# Tuning a minibinder against S-protein homolog 27-like

The binder covered a long stretch of S-protein homolog 27-like from Proteaceae, running from a greasy helix across neighboring loops to a loop rich in aspartates. It was an 80-residue design of two helices joined by a short loop. All structures and effects here came from computation, not from experiment.

Target sequence: MVEGNILFKWVMEKRTDKLTTEPFKHRMGGFRSIIPVLIIVAVMMEYSPPWVCGCSFLTPRIHVRVQNKLGEGKRLYLHCASRDDDLGKHSLDFNQVFTWTFCRNFSMSTIFYCDFSYARDGINVSTHGAVYYGERDECTDCTDLVQPQGVYVADTKNPSHSALVAIWP

Starting binder: GLSEEEQMKYLKIVLKNFFIYQPFKNMVQQKKAAVERNKGKMSKERIKEKEKEVKELEKILEKMKIALYKFILEIILKIL

The predicted pose of the binder on its target:
Amino acid sequence: MVEGNILFKWVMEKRTDKLTTEPFKHRMGGFRSIIPVLIIVAVMMEYSPPWVCGCSFLTPRIHVRVQNKLGEGKRLYLHCASRDDDLGKHSLDFNQVFTWTFCRNFSMSTIFYCDFSYARDGINVSTHGAVYYGERDECTDCTDLVQPQGVYVADTKNPSHSALVAIWP
Amino acid sequence: GLSEEEQMKYLKIVLKNFFIYQPFKNMVQQKKAAVERNKGKMSKERIKEKEKEVKELEKILEKMKIALYKFILEIILKIL
């Protein structure tokens, strides 16, 4: 992949652009120099954020919840993973929730897939779907409901606008 | 010497590139941390592939950093 080479070319190409002067000086009063700001930027490029366990100020934290809504007595088995993380196998009783968090990357390329299974009328049925997909999902707090009719994801605070994740066989 | 207007023009370019660089750096750092979290959960071959991917991304990140540093230095020298 040559994504960094594209960004590098973009940076070098943009340095030759001429931009219209903004009327910034009327807001600032006396103008000095941008050198202190440039030094701050250079220092910040080396600085490792103290958010090793959390998100940077530029990448929001995403919460994903998967809830078993199959009905009483229906235990849901799930195994969720992304390209970078395997979240392991879990099981949920009716209404139980499995949650995790991550930082959204600037490319919006993060996808979490889950394998789901449960016993329907004594027969094991399974399905697979993307419970979070950065290009599809605009939520920062997302809920996946695993229902007998299918698996649906929505913003936790706006559940009426759901997207189909998976259907059962 | 650069005029106030020219300085503000260059500052906008620097800030635009800084806000591309910082999220990319964060993504690379998170991918690197994920490799460590998933040792023992993924095969040694898969972990090795992900380590190679992180190394390639680190090379790109370094080139972006050096390019932006050079641009900042050039601007400072024009002001001085």

Each step made substitutions in the best binder so far, called the reference, and was compared with it.

## 1. K65I+I72L

Both positions sat in the binder's second helix. K65 lay against target M45 and formed a salt bridge with E46, while I72 only grazed target L38, V41 and M45. The variant was predicted to associate as readily as the reference, which stayed in place. I65 gave up the salt bridge and L72 settled against target L38 and A42, so these changes either canceled or mattered little.

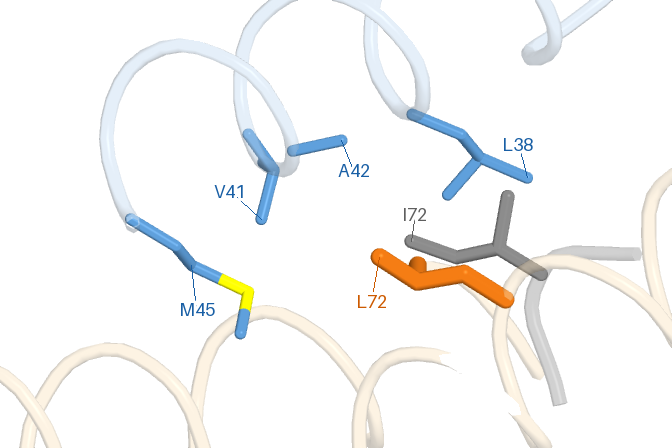
I72L beside target L38, V41, A42 and M45, with the old side chain gray, the new one orange and target residues blue. The close-ups each come from a single predicted structure, whose polar contacts are dashed; the text goes by what most predictions agree on, which may be fewer bonds.

## 2. I72L

This step changed only I72, with its light contact on the target helix. The modelled binder held on about as tightly as the reference, and the substitution was dropped. L72 again met target L38 and A42, and the binder repositioned. With the leucine neutral alone, the K65 salt bridge lost in step 1 was probably dispensable.

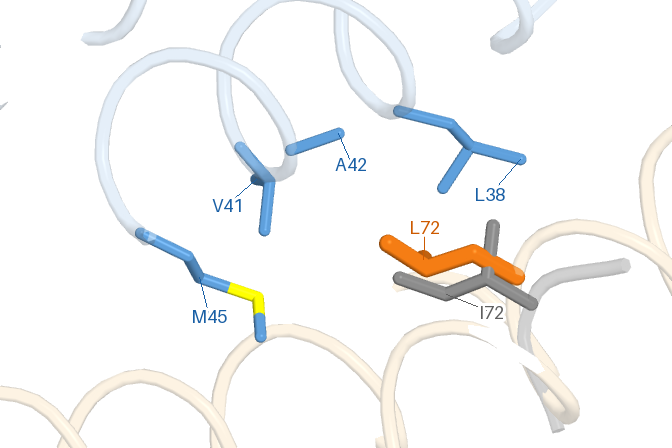
I72L with target L38, V41, A42 and M45.

## 3. E4D+V14I

In the first helix, binder E4 rested on target F31 and binder V14 on target L38. Predicted affinity stayed put, as did the reference. The shorter D4 no longer reached F31, and I14 kept valine's partner, so its extra carbon apparently found little new to cover.

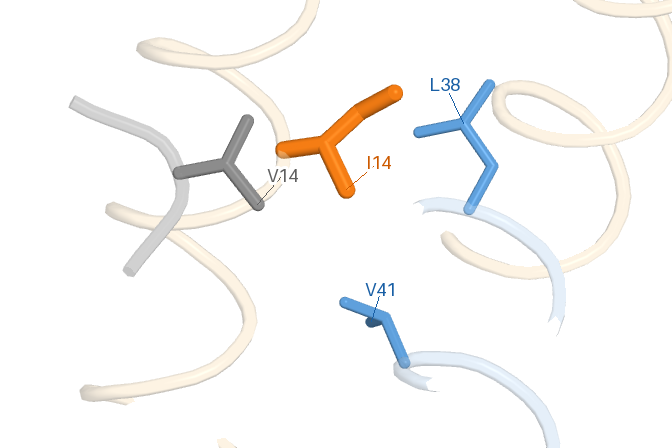
V14I near target L38 and V41.

## 4. E4D+Q29N

This pair shortened binder E4, next to target F31, and binder Q29, which brushed target S48. Computed affinity held steady, and neither was kept. D4 again let go of F31, N29 remained marginal, and the binder moved. Two neutral results with E4D suggested that this contact contributed little.

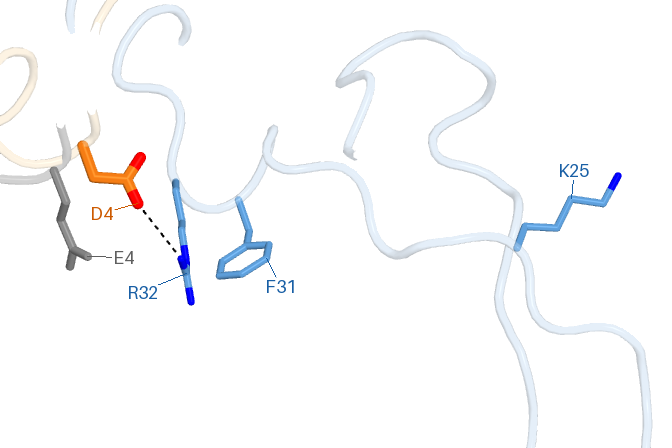
E4D with target K25, F31 and R32.

## 5. N17L

Binder N17, in the first helix, made only glancing contact with target W10 and V11. Predicted binding improved, and the variant became the reference. L17 nestled against target F8, V11 and M12. These nonpolar side chains offer an amide no good hydrogen-bond partners, so leucine likely suited them better.

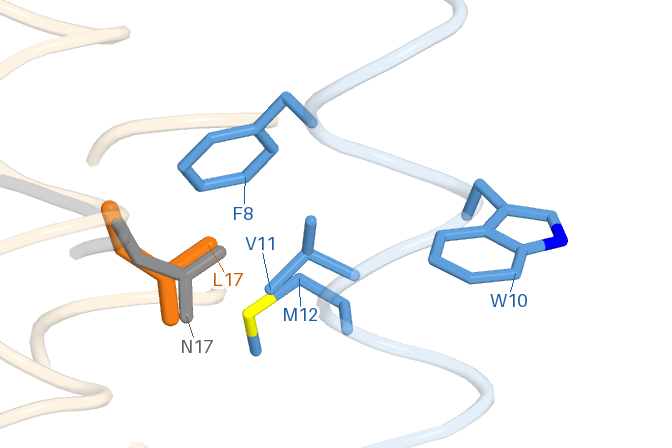
N17L among target F8, W10, V11 and M12.

## 6. Y10L+K50Q

Binder Y10, in the first helix, skimmed target L19. Binder K50, in the second, hydrogen-bonded to the backbone of target R83 and formed a salt bridge with D84, despite R83's positive charge nearby. The variant underperformed the reference in the prediction and was discarded.

Neither new residue kept a lasting contact. The binder moved, and its N38 and M42 stopped resting on target D85. Losing a cation beside the acidic loop was a plausible cause, though Y10L could not be excluded.

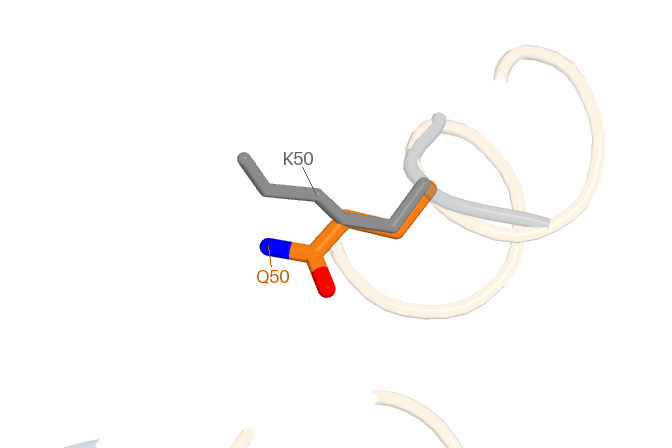
K50Q, with the old binder overlaid on the new pose and no target residue close enough to draw.

## 7. L17N+M42F

This step reverted binder L17, which lay on target F8, V11 and M12, and replaced M42, a binder loop residue touching target D85. The variant was expected to associate as readily as the reference, so L17 and M42 stayed. N17 lost the nonpolar patch, while F42 spread across target D84, D85 and D86. Since asparagine had been the weaker choice at 17, phenylalanine probably made up the difference.

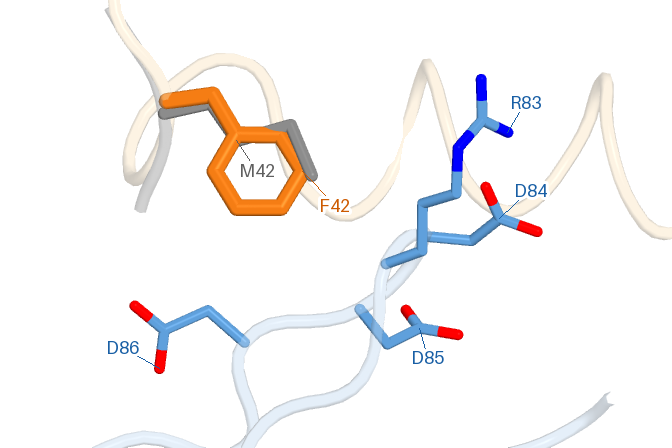
M42F with target R83, D84, D85 and D86.

## 8. N38Q+M42L

Binder N38, late in the first helix, hydrogen-bonded to target D85 and the backbone of D84 and D86. Binder M42 also touched D85. The modelled binder held on more loosely, and the pair was dropped.

Q38 retained only the D84 backbone bond, L42 disengaged, and binder K50 lost its salt bridge. Glutamine has the same amide as asparagine, but its extra length may have misplaced it. The leucine could equally have been responsible.

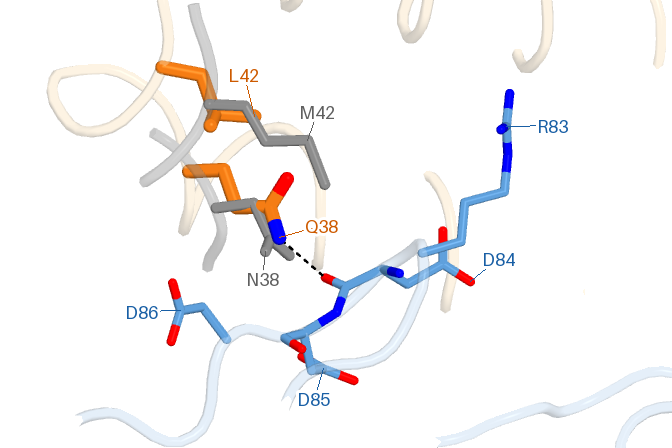
N38Q and M42L by target R83, D84, D85 and D86.

## 9. M42F+K50R

Binder M42 touched target D85, and binder K50 engaged target R83 and D84. Predicted affinity increased, and both substitutions joined L17 in the reference.

F42 again covered target D84 through D86. R50 preserved lysine's backbone bond and salt bridge and also lay against target R83, as arginines can despite their like charges. Step 7 hinted that the ring helped, but the two contributions were not separated.

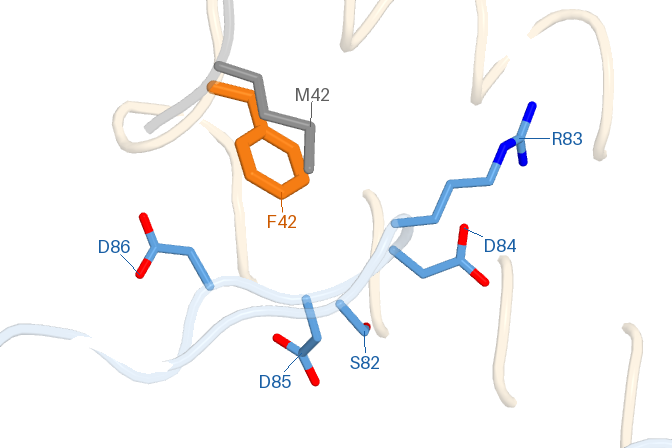
M42F beside the target loop from S82 to D86.

## 10. F42L

Only binder F42, lying across target D84, D85 and D86, was changed. Computed affinity went down sharply, so phenylalanine stayed.

L42 made no stable contact, the binder repositioned, and even distant binder L17 lost target M12. Hydrophobicity alone evidently was not enough. A broad, flat ring could probably cover the loop's backbone and side-chain carbons in a way that branched leucine could not.

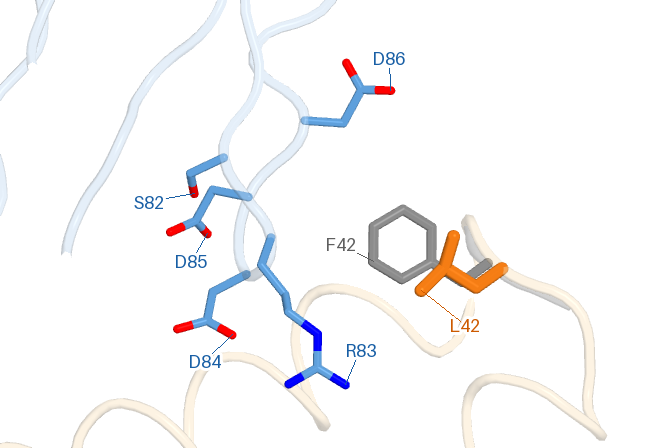
F42L facing target S82, R83, D84, D85 and D86.

## 11. K31R+N38S

In the binder's first helix, K31 formed a salt bridge with target D84 near R83, and N38 hydrogen-bonded along target D84 to D86. Predicted binding deteriorated greatly, leaving the reference unchanged.

R31 lost the bridge but stayed near the like charge of target R83. S38 lost its hold, and binder K41 released target D86. Serine may have been too short, as glutamine may have been too long, but neither was tried alone.

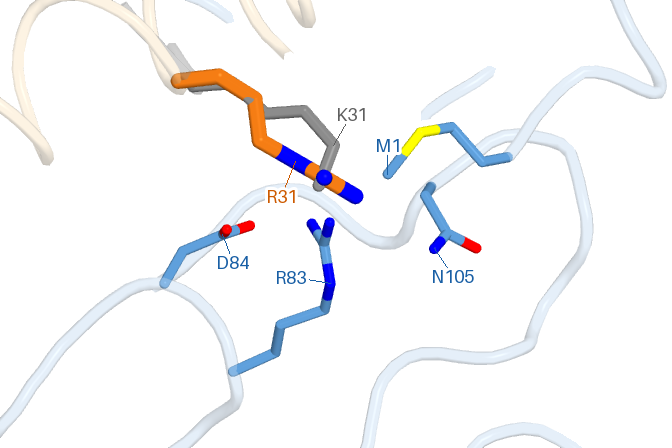
K31R with target M1, R83, D84 and N105.

## 12. Q30R+E53D

Binder Q30, in the first helix, had only faint contact with target G54 and C103. Binder E53, in the second, formed a salt bridge with target R83. The variant was predicted to outperform the reference and replaced it.

R30 hydrogen-bonded to the target G54 backbone and lay against C103, while D53 kept the bridge. Binder M27, F42 and R46 picked up target F106, R83 and the S82 backbone, respectively, although binder R50 lost its backbone bond and salt bridge. Arginine's reach may have helped, or the shorter acid may have reseated the target loop.

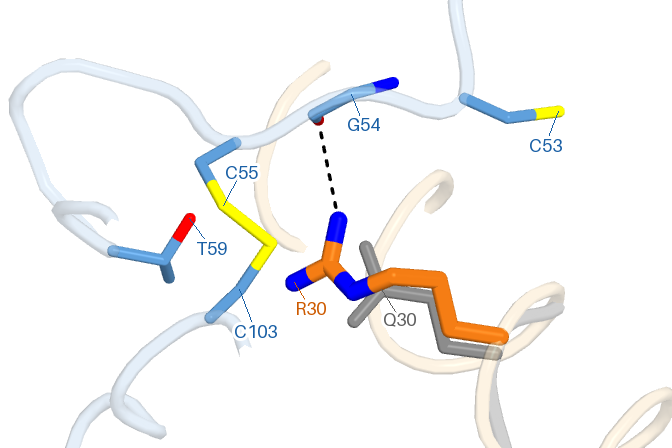
Q30R with target C53, G54, C55, T59 and C103.

## 13. R50Q+I79F

In the second helix, binder R50 lay along target R83, and binder I79 touched target I34 and I35. The modelled binder held on far more loosely, and neither substitution was kept.

Q50 bonded to the target R83 backbone, and F79 touched only I34. The binder moved, and its N38 lost target D85 and D86. Both variants with glutamine at 50 thus disturbed N38, perhaps because a positive charge helped seat the acidic loop, but the bulky F79 could also have displaced the binder.

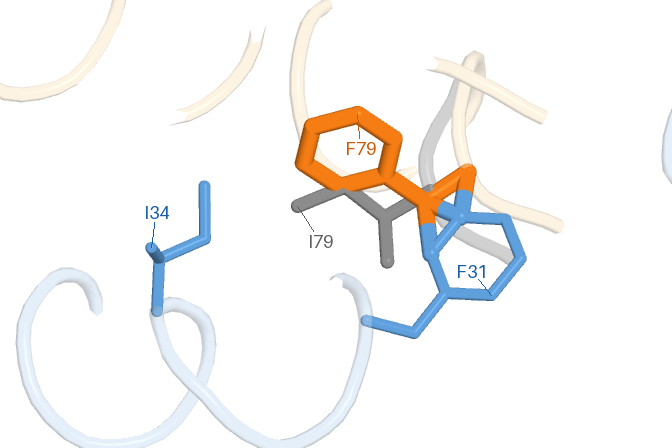
I79F near target F31 and I34, with the old binder overlaid on the new pose.

## 14. P23V+R46E

Binder P23, in the first helix, rested on target S56 and L58. Binder R46, early in the second, hydrogen-bonded to the target S82 backbone. Expected affinity decreased steeply, and the reference stood.

V23 kept only target L58, E46 made no lasting contact, and binder F24 and M27 left target F106 as the complex rearranged. Removing proline may have altered the helix's shape, while glutamate cannot donate arginine's hydrogen bond.

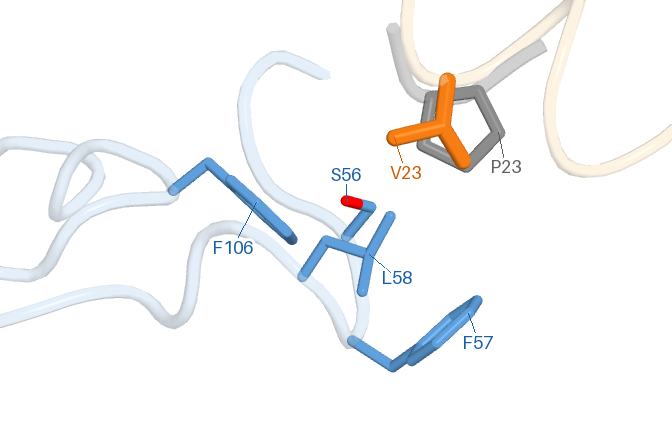
P23V with target S56, F57, L58 and F106.

## 15. R46E+L80G

This step changed binder R46, bonded to the target S82 backbone, and the terminal L80, which touched target I35. Computed affinity went far down, and both were discarded.

Neither replacement engaged the target, the binder shifted, and its F42 lost target R83. R46E was common to this drop and the previous one, suggesting that a negative charge was unwelcome near the aspartates, though glycine also removed a nonpolar contact.

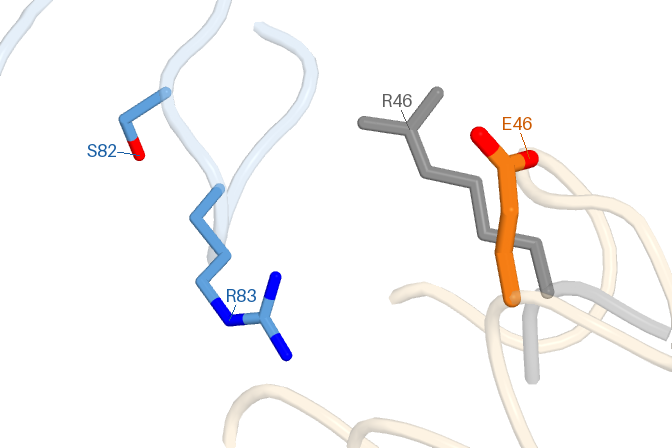
R46E beside target S82 and R83.

## What this target wants from a binder

The best design came from step 12, carried N17L+Q30R+M42F+K50R+E53D, and was predicted to bind far better than the start, with a confidently modelled interface.

Final binder: GLSEEEQMKYLKIVLKLFFIYQPFKNMVQRKKAAVERNKGKFSKERIKEREKDVKELEKILEKMKIALYKFILEIILKIL

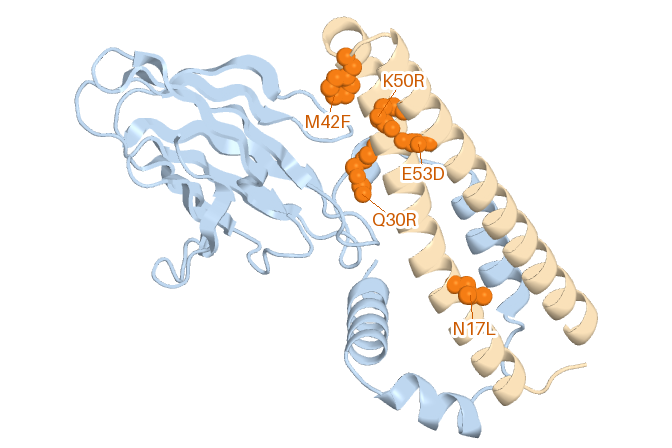
The final complex, with the target pale blue, the binder pale orange and side chains that differ from the start as orange spheres.

The predictions favored a closely fitted surface against the target's S82 to D86 loop. The firmest evidence was for phenylalanine over leucine at binder position 42. Paired substitutions also supported asparagine at 38, positive side chains at 31, 46 and 50, and arginine at 30 together with aspartate at 53.

Along the target helix, the models kept a largely nonpolar face of binder L11, V14, F18, Y21, L68, Y69, I75, I76, I79 and L80, much of it never varied, and small changes at 14 and 72 brought no predicted gain. Binder P23, F24 and M27 covered target L58 and F106. Leucine was favored over asparagine at 17, although it was not among the final model's steady contacts.

The predictions argued most clearly against leucine at 42 and, less directly, against resizing N38, putting glutamine at 50 or reversing the charge at 46.